# Fitting a helical minibinder to a winged helix-turn-helix protein

How can a small binder cover a greasy patch while also satisfying the charged and polar groups around it? That is the problem posed by this site on a winged helix-turn-helix domain-containing protein from Bacteroidales, where nonpolar side chains lie among acidic and basic ones.

Target sequence: MKSDSIETITAEIKRLLYKENRISINDIMKTIHYPHEMVLIAIGYLLREDSIYFNEQYMIIEYKTFYF

Starting binder, 92 residues: SREKKFKKKIRKLRKKFRKSEKIEDIKERWKELIKLYKKLAEILEEFGVFPEILRIVRTVIKFMEKVEDEEIPKLIDAPEGVLEIFIRIALS

This is the structural model for those sequences.
Amino acid sequence: MKSDSIETITAEIKRLLYKENRISINDIMKTIHYPHEMVLIAIGYLLREDSIYFNEQYMIIEYKTFYF
Amino acid sequence: SREKKFKKKIRKLRKKFRKSEKIEDIKERWKELIKLYKKLAEILEEFGVFPEILRIVRTVIKFMEKVEDEEIPKLIDAPEGVLEIFIRIALS
Repeated sequence: MKSDSIETITAEIKRLLYKENRISINDIMKTIHYPHEMVLIAIGYLLREDSIYFNEQYMIIEYKTFYF
Repeated sequence: SREKKFKKKIRKLRKKFRKSEKIEDIKERWKELIKLYKKLAEILEEFGVFPEILRIVRTVIKFMEKVEDEEIPKLIDAPEGVLEIFIRIALS
């Protein structure tokens, strides 16, 4: 697993989140043309860098916003 | 109940995960994280639940075992994030 691939995938996920506010993990998997494991790994990275909220009941991620 | 026993094991795994986050040596932290993934796989297999997560957990282990030492600092947030996700799903 290369850090360049994670950087590319996270950028793609952020682009989707910018456009849709929130998106299901399943829809991310359908949209982003990478193995599902790599997409999930990129989502994990975003969670730990504190860029997203994860809702496990609906399997949705959302951009963290600093606006009130 | 069987569900309560499962969740108890997952909560113990979560405690070990929280302790692993305090390990200062990044290589040691990475090795501990692999052990936690293997333990999660054992729990999922024992209880026969979340087969899709089990498949992904096994794949993540294979990826982590191939990562070069110098790449670990750049990557460690990713598998830690995935483990957090799976623990939250398992406990929901």

All structures and outcomes here are model predictions, and none comes from an experiment.

The binder meets the target mainly through its helix 4, with help from helix 3. Each mutant is compared with the reference, the best design so far, which is initially the starting binder.

## F to Q at position 17

If F to Q at position 17 were the only difference from the reference, would predicted binding remain the same?

Result: No, it is predicted to decrease. In helix 1, the binder's F17 only grazes target R48, and the mutant cannot be placed reliably on the target. So slight a contact explains little, though the aromatic ring may help support the binder's own fold.

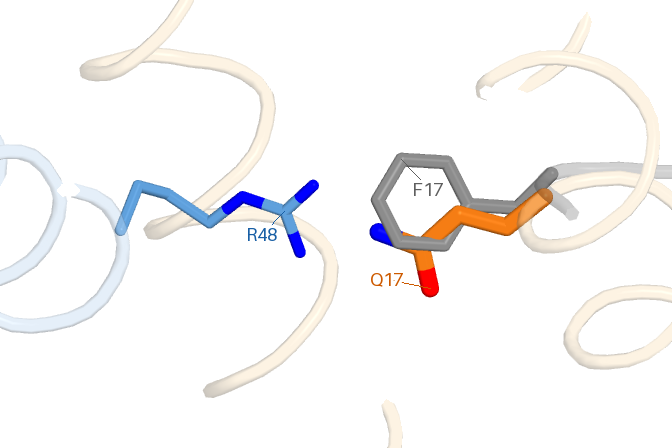
F to Q at position 17 beside target R48, with the old side chain gray, the new one orange and the target's residues blue. Here and below, any dashes link polar atoms that lie close in one sampled model; the description keeps to bonds found in a majority of the models.

## E to Y at position 21, A to L at position 78

What would you expect from E to Y at position 21 together with A to L at position 78?

Result: Expect much weaker binding. Binder E21 in helix 1 forms a salt bridge with target R48, while A78 in helix 4 rests against target I41 and Y45. The mutant has no dependable pose. Lost charge pairing, crowding by leucine or both could be responsible.

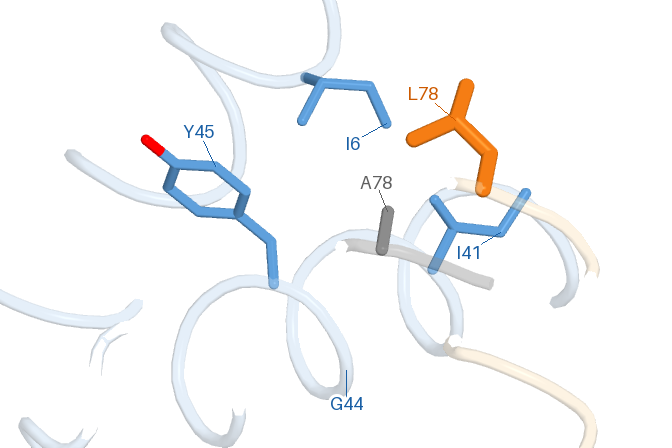
A to L at position 78, with target I6, I41, G44 and Y45.

## I to L at position 56, E to L at position 71

Imagine the reference with I to L at position 56 and E to L at position 71. How would its predicted affinity compare?

Result: Predicted affinity is far lower. Binder I56 in helix 3 lies against target L40, and E71 in helix 4 just brushes target S3. The mutant's placement is uncertain, so the altered branching at one position cannot be separated from the lost charge at the other.

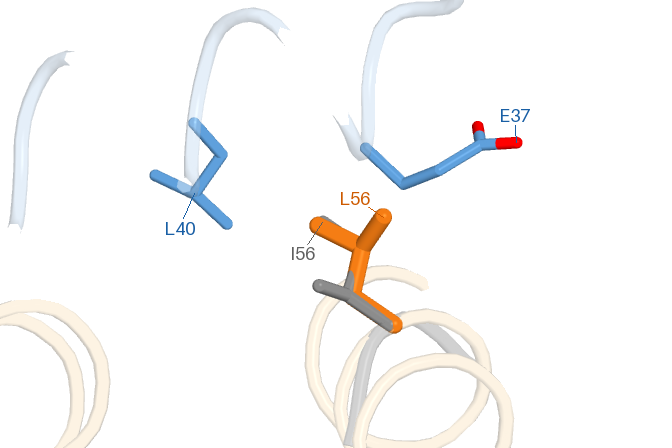
I to L at position 56, with target E37 and L40.

## R to E at position 55, I to R at position 85

Would predicted binding stay the same with R to E at position 55 and I to R at position 85?

Result: No, it is predicted to fall sharply. Binder R55 in helix 3 has no lasting target contact, whereas I85 in helix 4 sits against target L47 and F54. No reliable pose emerges. Putting a charge on that nonpolar patch is a plausible cause, though the charge reversal may contribute.

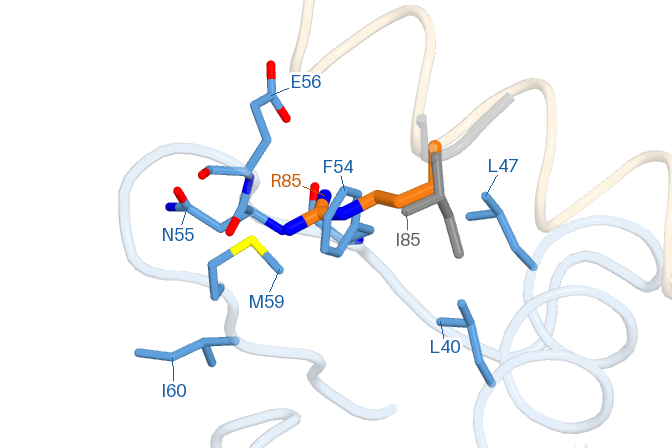
I to R at position 85, overlaid on the reference pose, with target L40, L47, F54, N55, E56, M59 and I60.

## R to W at position 88

What would you expect if R to W at position 88 were applied to the binder?

Result: Expect binding to weaken greatly. In helix 4, binder R88 hydrogen-bonds to the backbone of target F54 and lies against target E56, forming a salt bridge. The mutant's position is unresolved. Tryptophan cannot supply that charge pairing, which probably contributes.

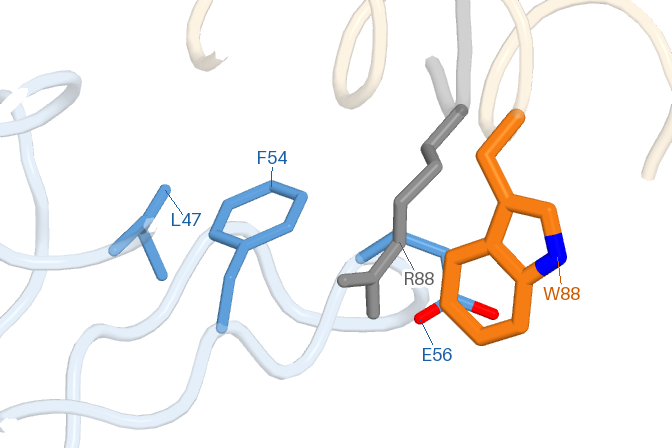
R to W at position 88, with target L47, F54 and E56.

## V to A at position 82

Imagine a binder differing from the reference only by V to A at position 82. How would its modelled affinity compare?

Result: Modelled affinity is far higher, and this mutant replaces the starting binder as the reference. In helix 4, V82 touches target L40 and I41, while A82 touches only I41. Binder E84 gains a salt bridge with target R48 and binder S92 reaches target E56, although binder L75 leaves target M1. The smaller side chain probably lets the helix settle more comfortably against the target.

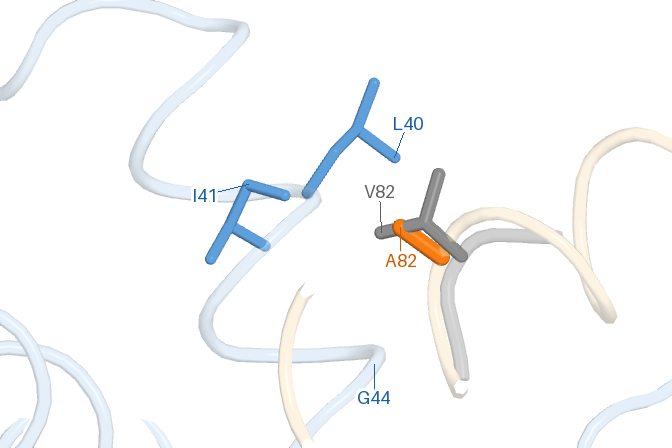
V to A at position 82, with target L40, I41 and G44.

## E to L at position 71

If E to L at position 71 were the only change to this reference, would predicted binding remain the same?

Result: No, a large decrease is predicted. In this reference, binder E71 hydrogen-bonds to target S3. L71 keeps no regular contact, and the binder adopts a different pose. The polar link, which a leucine side chain cannot make, may help set the binder's orientation.

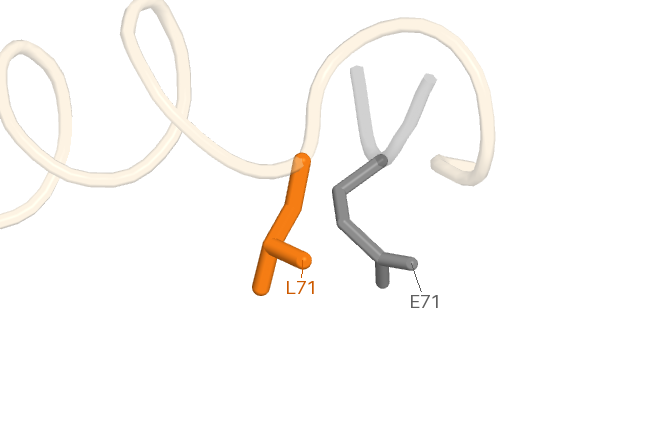
E to L at position 71, with the reference binder overlaid on the new pose and no target residue near enough to draw.

## R to K at position 88

What would you expect from R to K at position 88?

Result: Expect much weaker binding. Like R88, binder K88 lies against target F54 and E56, but it makes neither the backbone hydrogen bond nor the salt bridge. Positive charge alone seems insufficient: arginine's longer reach and multiple hydrogen-bond donors probably let it engage both partners at once.

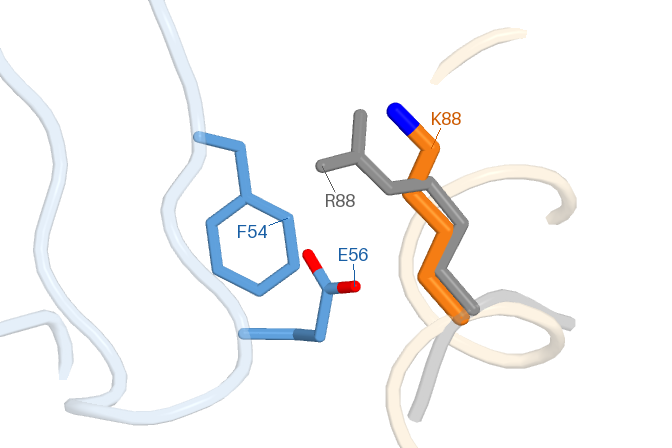
R to K at position 88, with target F54 and E56.

## R to P at position 88

Imagine the reference with only R to P at position 88. How would its computed affinity compare?

Result: Computed affinity is far lower. Proline cannot reproduce arginine's polar links to target F54 and E56, and the mutant has no trustworthy placement. Lacking a backbone NH, proline may also distort helix 4.

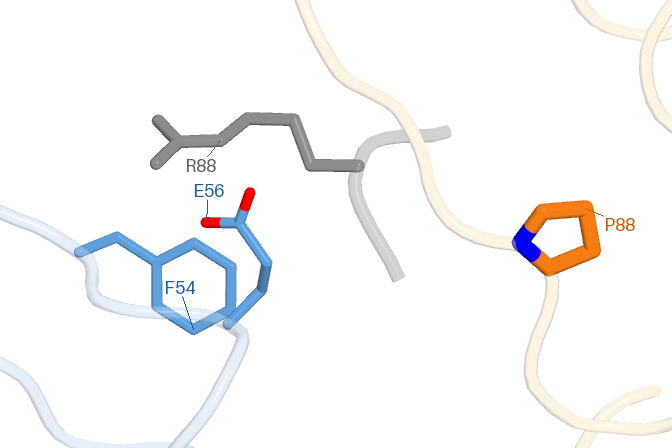
R to P at position 88, overlaid on the reference pose, with target F54 and E56.

## R to I at position 88

Would predicted binding hold steady with R to I at position 88?

Result: No, it is predicted to drop steeply. The mutant's pose is too uncertain to read contacts from. A short, nonpolar side chain presumably leaves target E56 and the F54 backbone without the partner that arginine provides.

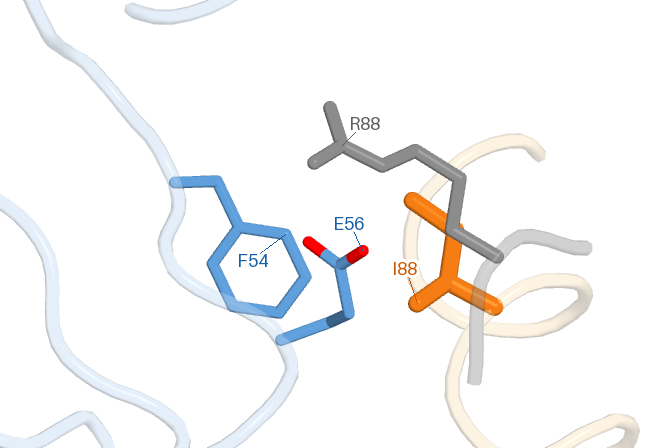
R to I at position 88, with target F54 and E56.

## Y to W at position 37, L to F at position 75

What would you expect from Y to W at position 37 combined with L to F at position 75?

Result: Expect weaker binding. In helix 2, binder Y37 skims target I41, and W37 makes fuller contact with it. In helix 4, L75 rests on target S3, whereas F75 meets target K2 and I6. These contacts do not explain the loss, although either larger side chain might fit awkwardly.

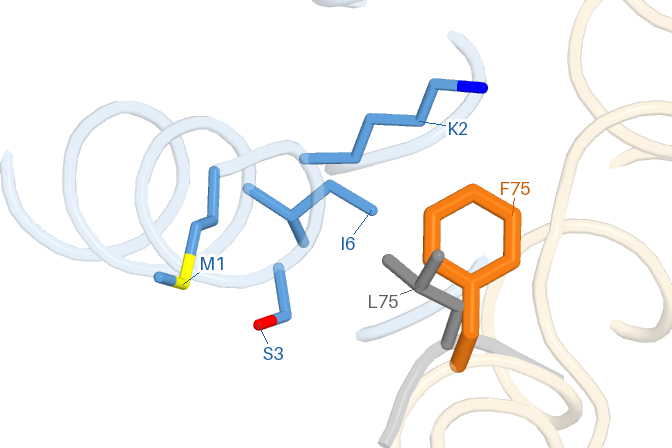
L to F at position 75, with target M1, K2, S3 and I6.

## R to K at position 18, V to I at position 60

Picture the reference with R to K at position 18 and V to I at position 60. How would its predicted affinity compare?

Result: Predicted affinity is higher, and both substitutions join A82 in the reference. Binder R18 in helix 1 sits near the like charge of target R48, while K18 has no persistent target contact. In helix 3, both V60 and I60 lean on target I41. Reduced repulsion, fuller nonpolar packing or both may account for the gain.

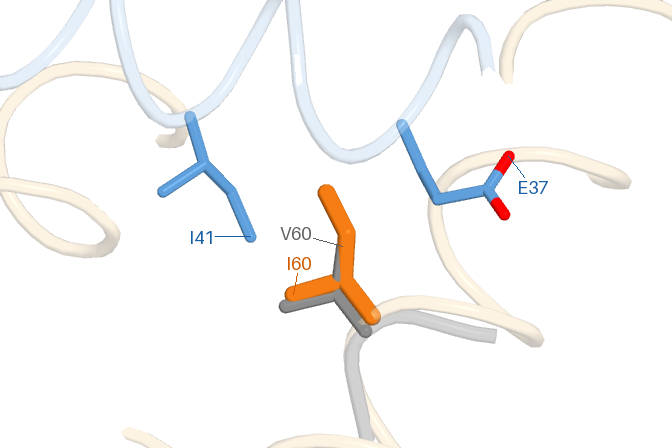
V to I at position 60, with target E37 and I41.

## F to L at position 63

If F to L at position 63 were the only difference, would predicted binding remain the same?

Result: No, it is predicted to increase, and this mutant becomes the reference. In helix 3, binder F63 contacts target M38, whereas L63 contacts target M1. Binder L75 also regains its contact with M1. The smaller, flexible leucine may accommodate the target's N-terminus better than a rigid ring does.

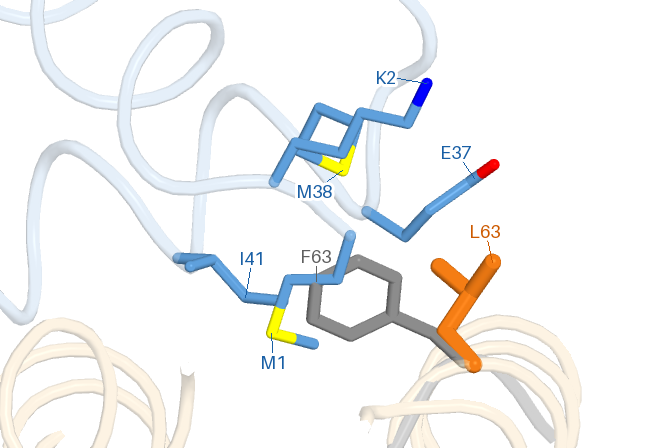
F to L at position 63, with target M1, K2, E37, M38 and I41.

## F to I at position 86, R to E at position 88

What would you expect from F to I at position 86 together with R to E at position 88?

Result: Expect binding to weaken. In helix 4, I86 keeps the contact that F86 makes with target L40. E88 still touches target F54 and E56, but loses both polar links and brings a negative charge near E56. Binder P79 and A82 gain contacts with target I41 and L40, respectively, while binder I56, K74 and L75 lose theirs with target L40, S3 and K2. The charge reversal is a likely contributor, but its effect is not isolated.

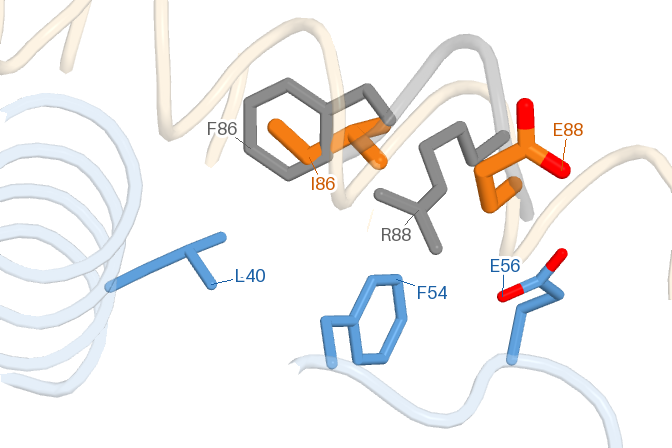
R to E at position 88 and F to I at position 86, with target L40, F54 and E56.

## R to G at position 88

Imagine a binder differing only by R to G at position 88. How would its modelled affinity compare?

Result: Modelled affinity is lower than the reference's. Binder G88 scarcely reaches target E56, the hydrogen bond and salt bridge disappear, and binder K74 leaves target S3. Losing arginine's links again seems costly. The contacts do not explain why the drop is milder than with lysine, though the two mutants have different references.

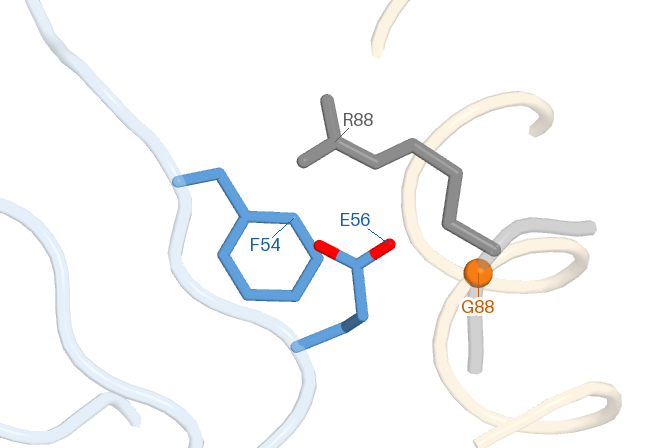
R to G at position 88, with target F54 and E56.

## T to R at position 59, L to M at position 63

Would predicted binding remain the same with T to R at position 59 and L to M at position 63?

Result: Yes, it is predicted to stay about the same, so the reference is kept. In helix 3, R59 retains the contact of T59 with target E37 and adds a salt bridge. M63 keeps target M1 and also reaches E37 and M38. Binder P79 gains target I41, but binder I56, K74 and L75 lose target L40, S3 and I6, respectively. The gains and losses may cancel.

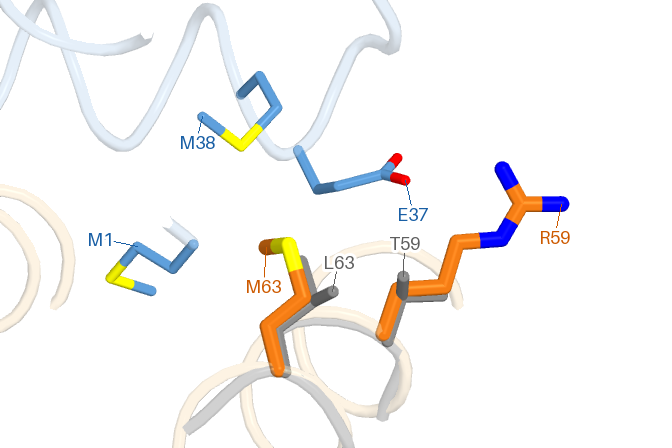
L to M at position 63 and T to R at position 59, with target M1, E37 and M38.

## What this target wants from a binder

The best design carries R to K at position 18, V to I at position 60, F to L at position 63 and V to A at position 82. It is predicted to bind far better than the start, and its interface is modelled with confidence.

Final sequence: SREKKFKKKIRKLRKKFKKSEKIEDIKERWKELIKLYKKLAEILEEFGVFPEILRIVRTIIKLMEKVEDEEIPKLIDAPEGALEIFIRIALS

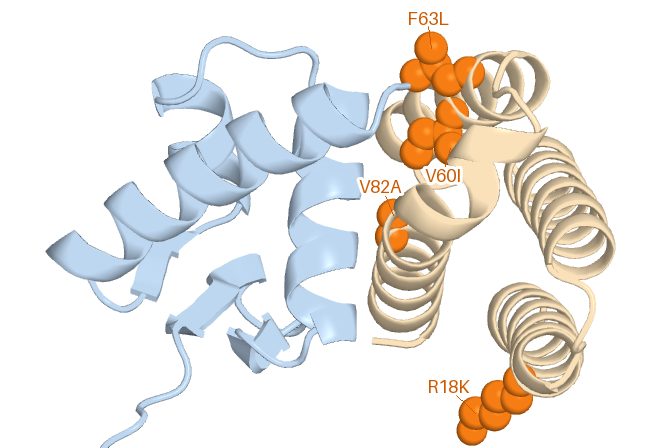
The whole final complex, with the target pale blue, the binder pale orange and the side chains that differ from the start as orange spheres.

The predictions favor a closely fitted nonpolar center on helix 4. Small A78 and A82 lie against target I41, with alanine clearly preferred over valine at position 82. Larger side chains surround them: binder I85 and I89 cover target F54 and its neighbors, binder I56 and F86 meet target L40, and binder I60 meets target I41. Binder L63 and L75 hold the target's N-terminus, with leucine preferred over phenylalanine at position 63.

Around that center, the predictions favor specific polar partners. Arginine at position 88 engages target E56 and the F54 backbone, and every mutant replacing it fares worse. Glutamate at position 71 hydrogen-bonds to target S3, while binder E21, E80 and E84 pair with target R48.

The predictions argue against replacing binder R88, making position 71 nonpolar, adding bulk at position 82 or exchanging F17 for glutamine. Paired substitutions suggest, less firmly, avoiding extra bulk at positions 37, 75 and 78, a charge at position 85, and positive groups close to target R48.